Editing an antibody Fv against a Streptomyces barrel-like domain protein

The target was an allene oxide cyclase barrel-like domain-containing protein from Streptomyces.

Target sequence: MSGSLPASDRVLTIRRAESMAYQDDRDELALHEATTGEQIALFDLEEIAVDPDYDEFDDAYVLDSGHVLVTGKLKPQGRTPGICHWLFKAATLQPLGRLRYPVPVSEDVTPLGDGAWLTRHGGQLHHWALG

Starting Fv, numbered sequentially along each chain: VH: EVQLQQSGAELVKPGASVKLSCTSSGFTDTDYYIQWVKQRPEEGLEWIGRIYFSRGVTKYDPKFQGKATITVDTSSNTAYLQLNSLTSEDTALYYCTRLNRDVGNFSTYWGQGTLVTVSA VL: DIQMTQSPASLSASVGETVTITCRASGNNSSILSWFQQKQGKSPQLLVYSIDTLADGVPSRFSGSGSGTQYSLKINSLQPEDFGTYYCQHSYSGLSTFGGGTKLEIK

Folding the sequences together gives this model.
């Protein structure tokens, strides 16, 4: 069980999906009903990639009942990967947009359960809230 | 304020090529897409393709593969659309548009359009 | 390739009426769906993104909805300034497609 926070009847995952329409695996953000396993929502993370052949999306975090944070790497050829954070609607997995931080971030996120979260980079810890 | 300024109208002959420009002002980053959209007179919108401004990564609608080439010059904040082997079907208004997908600034900005007229 | 079928192609309605415009995608793919308004002689403007999120400054009489392959734009209580042409835009795998457009004429 990944991406779930307390009192949730739903499961959030990032998964690799095979498709007859695609020759390679694709990263998908998926939401399932916990008791039945039925898929409630799906988002193809290639839609927010700059270069789907190189960019990767690694983790998803539930921030609160309305919001999910997805983290990943933008891998330009021959360069150190950039870090990206994307905000999604929890109910529909529709993207709200890319988060821009005034300080460096990593993919290491600690959700606090009330819509706030922590990031860390270089031994520093920062606190964020949606409003 | 972000603004997109497109180059002026073009009158060209069949078989020629044309290169349209779209210059952005009012912002400081290059982490966005520029898209090109065609609109023939009295017709709908057609998506041509996009370019990620800072990395130059492109995608094209298959109908425009070989017809259109999208490039950027990051030093001048300018995107270009080149159209090759022009025919009367290429007579249209061509828009550039910037897609911002940042939280708190999710928006599209549109240029004024550039009219290309292909006439014998 | 994903094809977008937008309907109706045109409609006339009176001020104060509610109208619904639909777009249907040819495949059942996860996607980003947006709605645009274009007034005659002007560039298109974003109304709705990510299916149901209103762009800044768009009146609340506009709403988007849908899932899977079926999407709708609803305009409650039409105003004279709502005259124009409406387009959906569907994105999948970095490619985009516009619907054919709906010309809305106010009686």
């Amino acid at each position: 069980m990944s991406g779930s926070l307390p009192a949730s009847d739903r499961v959030l995952t990032i998964r690799r999906a095979e498709s007859m329409a695609y020759q390679d695996d694709r990263d998908e953000l998926a939401l399932h009903e916990a008791t039945t396993g039925e898929q409630i929502a799906l988002f193809d993370l290639e839609e927010i990639a700059v270069d789907p052949d190189y960019d990767e999306f690694d983790d998803a975090y539930v921030l609160d009942s309305g919001h999910v944070l997805v983290t990943g790497k933008l891998k330009p050829q021959g360069r150190t990967p950039g870090i990206c954070h994307w905000l999604f609607k929890a109910a529909t997995l529709q993207p709200l947009g890319r988060l821009r931080y005034p300080v460096p971030v990593s993919e290491d996120v600690t959700p606090l359960g009330d819509g706030a979260w922590l990031t860390r980079h270089g031994g520093q810890l920062h606190h964020w809230a949606l409003g | 304020e972000v603004q997109l300024q497109q180059s002026g109208a073009e009158l060209v002959k069949p078989g020629a090529s044309v290169k349209l420009s779209c210059t952005s002002s009012g912002f400081t980053d290059t982490d966005y897409y520029i898209q090109w959209v065609k609109q023939r007179p009295e017709e709908g919108l057609e998506w041509i393709g996009r370019i990620y401004f800072s990395r130059g990564v492109t995608k094209y609608d298959p109908k425009f593969q070989g017809k259109a080439t999208i490039t950027v010059d990051t030093s001048s904040n300018t995107a270009y659309l080149q159209l090759n082997s022009l025919t009367s079907e290429d007579t249209a208004l061509y828009y550039c548009t910037r897609l911002n997908r940042d939280v708190g600034n999710f928006s599209t900005y549109w240029g004024q359009g550039t009219l290309v007229t292909v006439s014998a | 390739d994903i094809q977008m079928t937008q309907s109706p192609a045109s409609l006339s309605a009176s001020v104060g009426e509610t109208v619904t415009i639909t777009c249907r995608a040819s495949g059942n793919n996860s996607s980003i769906l947006s709605w645009f308004q274009q007034k005659q002689g002007k560039s298109p403007q974003l109304l709705v993104y990510s299916i149901d999120t209103l762009a800044d400054g768009v009146p609340s009489r506009f709403s988007g909805s849908g899932s899977g392959t079926q999407y709708s734009l609803k305009i409650n209580s039409l105003q004279p300034e709502d005259f124009g042409t409406y387009y959906c835009q569907h994105s999948y795998s970095g490619l985009s497609t516009f619907g054919g457009g709906t010309k809305l004429e106010i009686k």

All structures and binding outcomes here were computational predictions, and none was measured.

1. The first round made VL I51V, in CDR-L2, and left predicted affinity essentially unchanged. Valine rested against target Gln94 just as isoleucine had, suggesting that the extra carbon of isoleucine contributed little. The starting design remained the parent sequence.

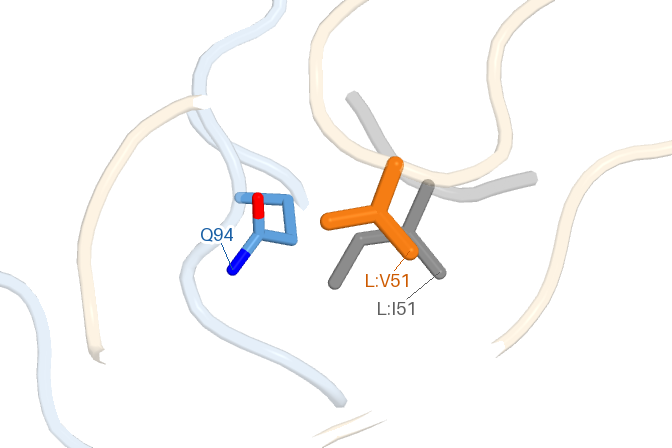
VL I51V beside target Gln94, with the old side chain in gray, the new one in orange and the target in blue. These views use one predicted model apiece and draw its polar contacts as dashes; the text goes by what most predictions agree on, which may be fewer bonds.

2. VH Y33R + VL S50T was predicted to be neutral. In CDR-H1, Tyr33 had hydrogen-bonded to the backbone of target Ala49, whereas arginine reached that of Glu47. In CDR-L2, Thr50 traded serine's bond to the target Pro95 backbone for one to Gln94, and touched both residues. The Fv shifted, gaining some contacts and losing others, so the effects may have cancelled. Neither edit was kept.

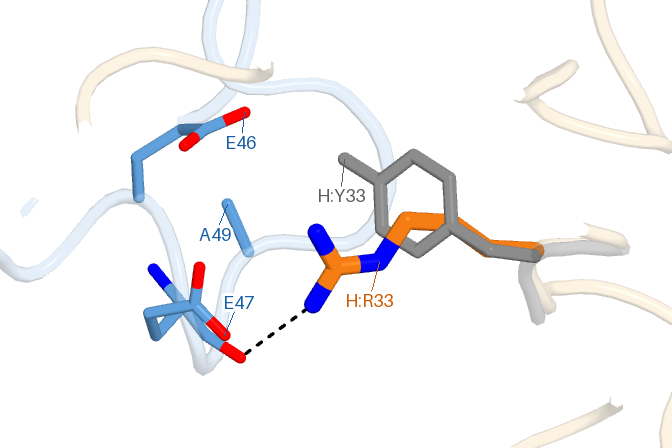
VH Y33R with target Glu46, Glu47 and Ala49, the old binder superimposed on the new pose.

3. With VH Y33H alone, predicted affinity rose. Histidine gave up the bond to target Ala49 and made no lasting contact of its own. Elsewhere, VH Tyr52 met target Pro52, VH Arg55 met target Tyr54, and the VL Ser31 backbone bonded to target Gln94. A smaller residue perhaps let the other loops settle more favorably. This variant became the parent sequence.

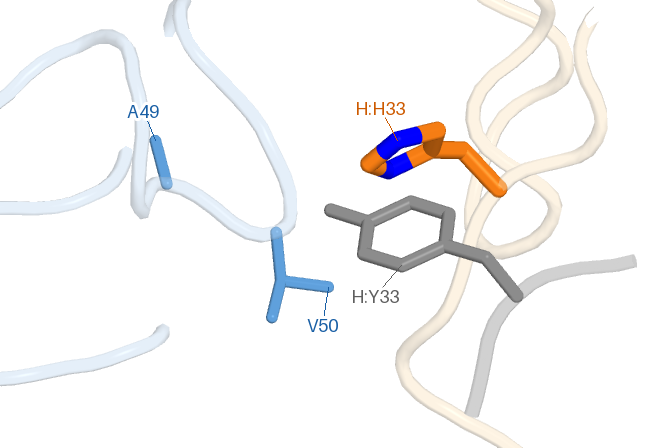
VH Y33H near target Ala49 and Val50.

4. VH H33I was expected to enhance affinity further and was carried forward. Like histidine, isoleucine had no persistent partner on the target. The design even lost a salt bridge from VH Asp29 to target Arg100 and a hydrogen bond from VL Ser93 to target Asp44. The contacts did not explain the gain, although a compact hydrophobic residue might have supported the neighboring loops.

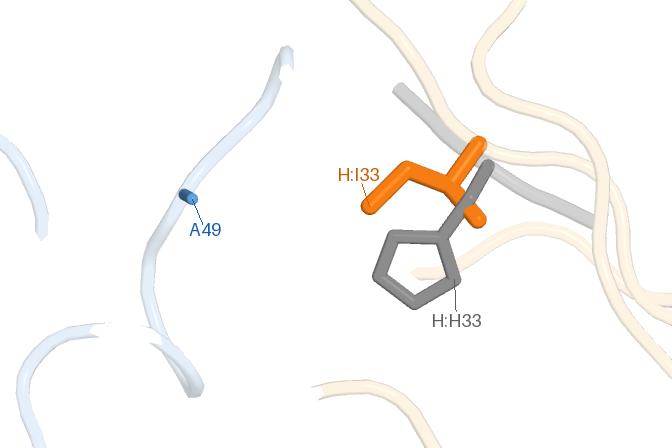
VH H33I near target Ala49.

5. Predicted affinity held steady with VL T53N. Both threonine and asparagine offer an oxygen that can accept a hydrogen bond, and both bonded to target Lys89. This CDR-L2 position apparently tolerated either small polar residue, and the parent sequence retained threonine.

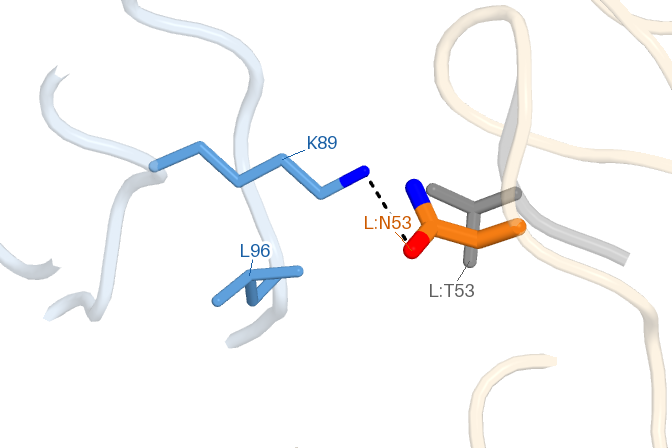
VL T53N with target Lys89 and Leu96.

6. VH S54R + VL L95A was predicted to be strongly deleterious and was discarded. Neither serine nor arginine at VH 54, in CDR-H2, engaged the target consistently. In CDR-L3, Leu95 had only grazed target Tyr22, and alanine lost that contact. So small a change hardly accounted for the drop. Altered loop support or the added charge may have mattered, but the edits were not tested separately.

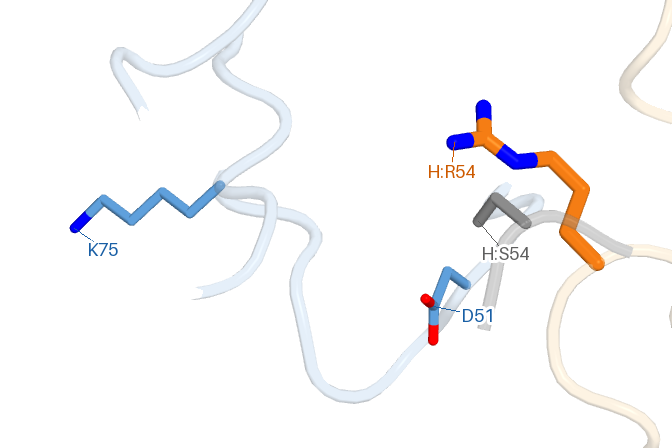
VH S54R near target Asp51 and Lys75.

7. Under VL S93L, in CDR-L3, predicted affinity fell. The residue's backbone still bonded to target Glu47, but serine's hydrogen bond to target Arg26 gave way to leucine lying against target Glu46. A nonpolar side chain was probably a poor match for these charged surroundings, and serine stayed.

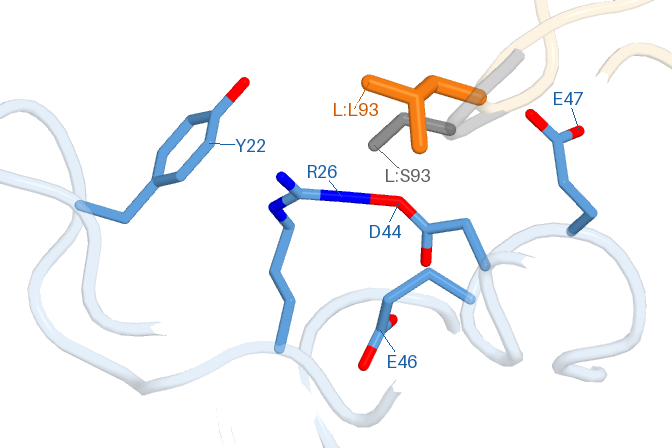
VL S93L among target Tyr22, Arg26, Asp44, Glu46 and Glu47.

8. VH D102E + VH F106L, both in CDR-H3, was expected to reduce affinity. Glutamate preserved aspartate's salt bridge and packing with target Arg100. Leucine settled against target Leu96, where phenylalanine had brushed both Leu96 and Gly97. The longer, more flexible acid or the missing aromatic ring could have been responsible, though the contacts revealed no clear cause. The pair was dropped.

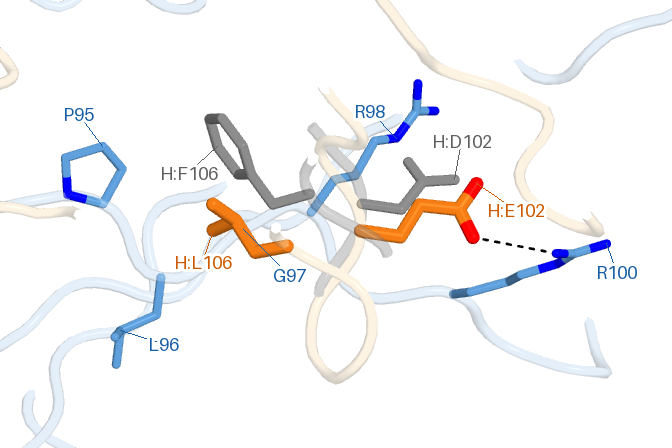
VH D102E + VH F106L with target Pro95, Leu96, Gly97, Arg98 and Arg100.

9. The round combining VH I33Y + VH G104R lowered predicted affinity and was not retained. Tyrosine restored the bond to the target Ala49 backbone, while arginine reached target Gly131 from a CDR-H3 position that had lacked a partner. The VH Asp31 backbone gained a bond to target Arg100, and VL Tyr92 left target Asp44. The result agreed with the earlier preference against tyrosine at VH 33, but replacing a flexible glycine might also have strained CDR-H3.

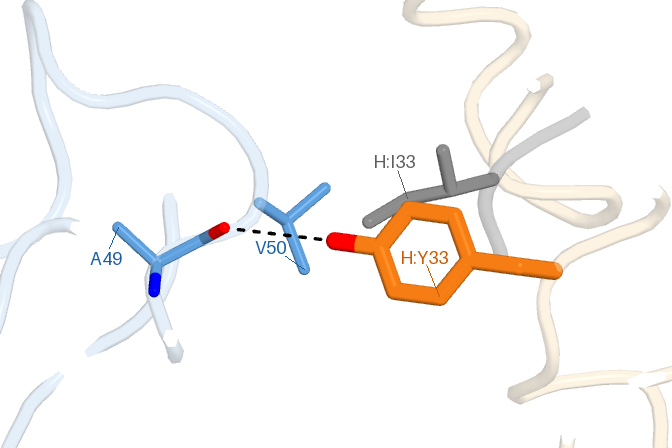
VH I33Y near target Ala49 and Val50.

10. With VH V57A + VL S50D, predicted affinity fell sharply, and the parent sequence stood. VH Val57, in CDR-H2, had rested against target Pro52, and VL Ser50 had touched target Pro95 and bonded to its backbone. The variant could not be placed reliably, so its contacts were unknown. Aspartate normally cannot donate a hydrogen bond to a backbone carbonyl, and alanine offers less packing surface than valine, so either edit was a plausible cause.

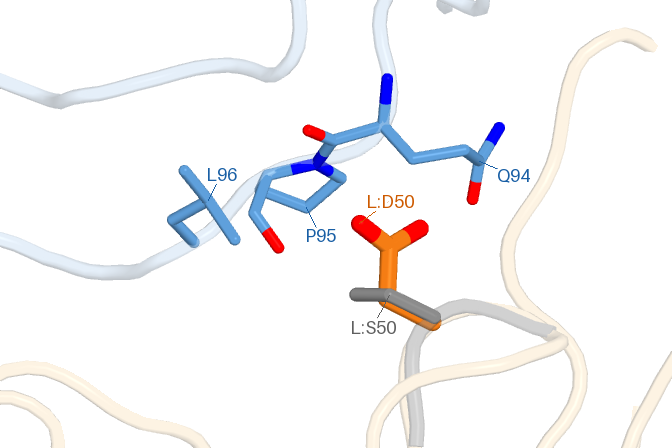
VL S50D with target Gln94, Pro95 and Leu96, the variant superimposed on the earlier design's pose.

11. VH Y52H, in CDR-H2, was predicted to be deleterious. Tyrosine had spanned target Val50 and Pro52, but histidine reached only Val50. Across the interface, VL Ile32, Tyr92 and Gly94 lost their contacts with target Pro95, Asp44 and Glu47, respectively. The larger ring seemed better able to cover this nonpolar patch and steady the Fv, and it was retained.

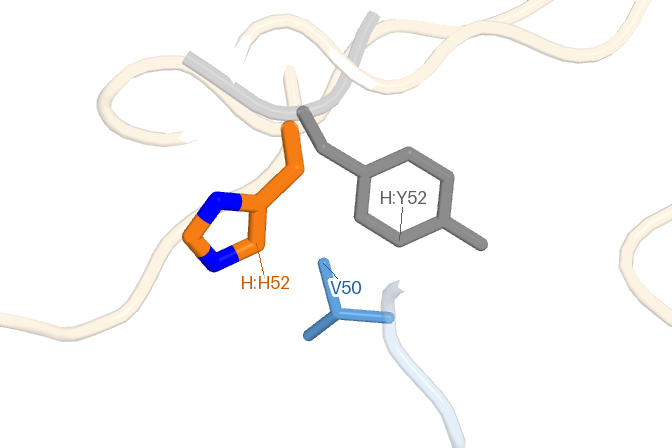
VH Y52H beside target Val50, the old binder superimposed on the new pose.

12. Predicted affinity also declined with VH R101W, in CDR-H3. Tryptophan kept the packing against target Trp86 and the main-chain bond with target Arg98, but lost arginine's bond to the target Glu47 backbone. VH Thr30 and VL Ser93 gained contacts, while VL Ile32 and Tyr92 lost some, and VH Arg55 came close to the similarly charged target Lys75. Arginine stayed, its advantage probably being a long side chain that could both pack and donate a distant hydrogen bond.

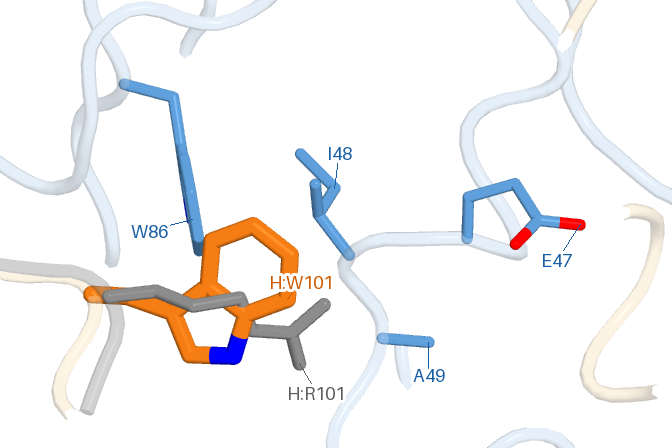
VH R101W with target Glu47, Ile48, Ala49 and Trp86.

13. VH Y52F + VL S50W was expected to reduce affinity greatly and was set aside. No dependable binding geometry emerged, leaving the fate of the contacts from VH 52 to target Val50 and Pro52, and from VL 50 to target Pro95, uncertain. Tryptophan may have overfilled the space that serine occupied, but a cost from removing tyrosine's hydroxyl could not be excluded.

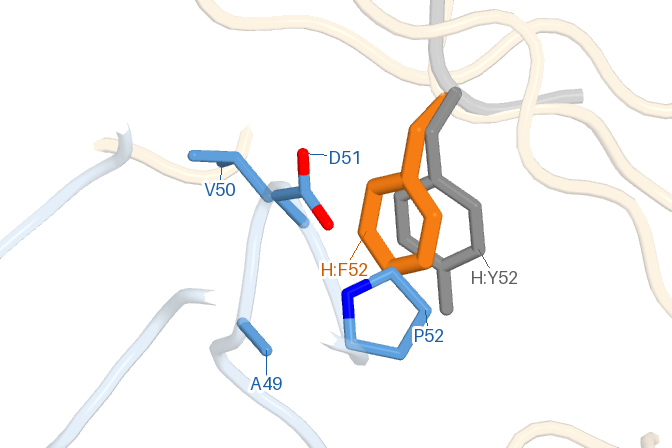
VH Y52F with target Ala49, Val50, Asp51 and Pro52, the variant superimposed on the earlier design's pose.

14. The single edit VL S50H was predicted to be deleterious. Histidine maintained serine's contacts with target Pro95 and added a backbone bond to target Gln94, while VL Ser93 gained a contact with target Tyr22. However, VL Ile32 lost target Pro95 and VL Ile51 lost target Gln94. The ring appeared to make its own contacts at its neighbors' expense, so the parent sequence kept serine.

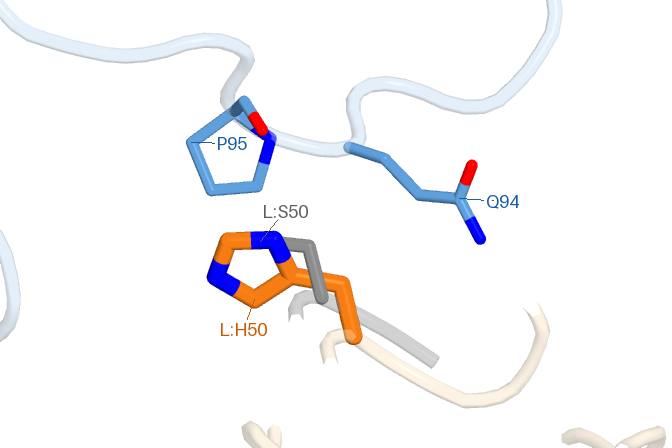
VL S50H beside target Gln94 and Pro95.

15. VH R55Y + VH F106W was expected to enhance affinity, and both edits were adopted. In CDR-H2, Arg55 had only skimmed target Asp51 and Lys75, whereas tyrosine lay against target Val50 and Pro76. In CDR-H3, tryptophan turned phenylalanine's glancing contacts into packing across target Pro95, Leu96 and Gly97. Better coverage of these nonpolar patches likely outweighed the loss of VL Tyr92's contact with target Asp44, although neither edit could be credited alone.

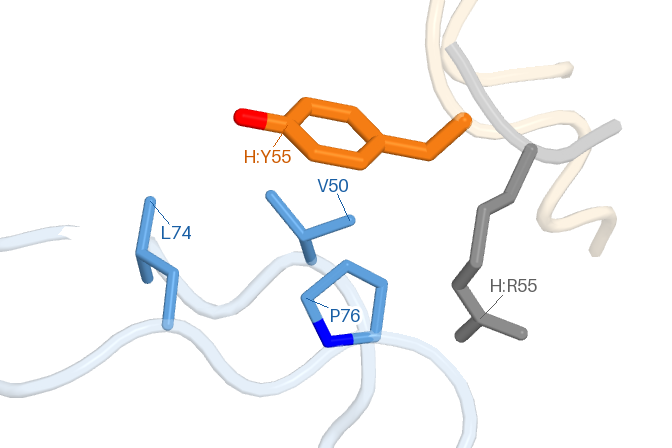
VH R55Y with target Val50, Leu74 and Pro76, the old binder superimposed on the new pose.

The best design overall carried VH Y33I + VH R55Y + VH F106W, with VL unchanged. Its interface was modelled with confidence, and its predicted affinity was far above that of the starting Fv.

Final sequence: VH: EVQLQQSGAELVKPGASVKLSCTSSGFTDTDYIIQWVKQRPEEGLEWIGRIYFSYGVTKYDPKFQGKATITVDTSSNTAYLQLNSLTSEDTALYYCTRLNRDVGNWSTYWGQGTLVTVSA VL: DIQMTQSPASLSASVGETVTITCRASGNNSSILSWFQQKQGKSPQLLVYSIDTLADGVPSRFSGSGSGTQYSLKINSLQPEDFGTYYCQHSYSGLSTFGGGTKLEIK

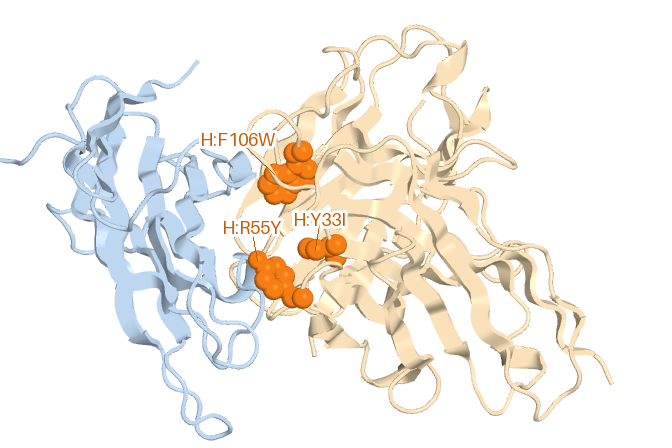
The final complex, with the target in pale blue, the binder in pale orange and side chains differing from the start as orange spheres.

The predictions favored an interface built around CDR-H3. VH Arg101 and Val103 made main-chain bonds with target Arg98, with the arginine also reaching target Glu47 and Trp86, and the valine contacting target Leu87 and Leu99. Complementary charges surrounded this core: VH Asp31 and Asp102 met the target's Arg98 and Arg100 patch, VL Asp52 met target Lys89, and VH Lys59 met target Glu46. Many of these residues were never varied, so their importance was inferred from the structures.

On the nonpolar patches, the predictions favored broad aromatic rings, with VH Tyr52 and Tyr55 around target Val50 and VH Trp106 over target Pro95 to Gly97. VH 33 fared best with compact isoleucine, even without a direct contact. Small polar residues suited VL 50, beside target Pro95, and VL 93, near target Glu47, while VL 51 and VL 53 tolerated conservative edits.

The predictions argued against bulk at VL 50, leucine at VL 93, histidine at VH 52 and tryptophan at VH 101. They also cautioned against keeping tyrosine at VH 33 for its hydrogen bond, since a residue's own contacts appeared to matter less than how well the whole Fv fitted the target.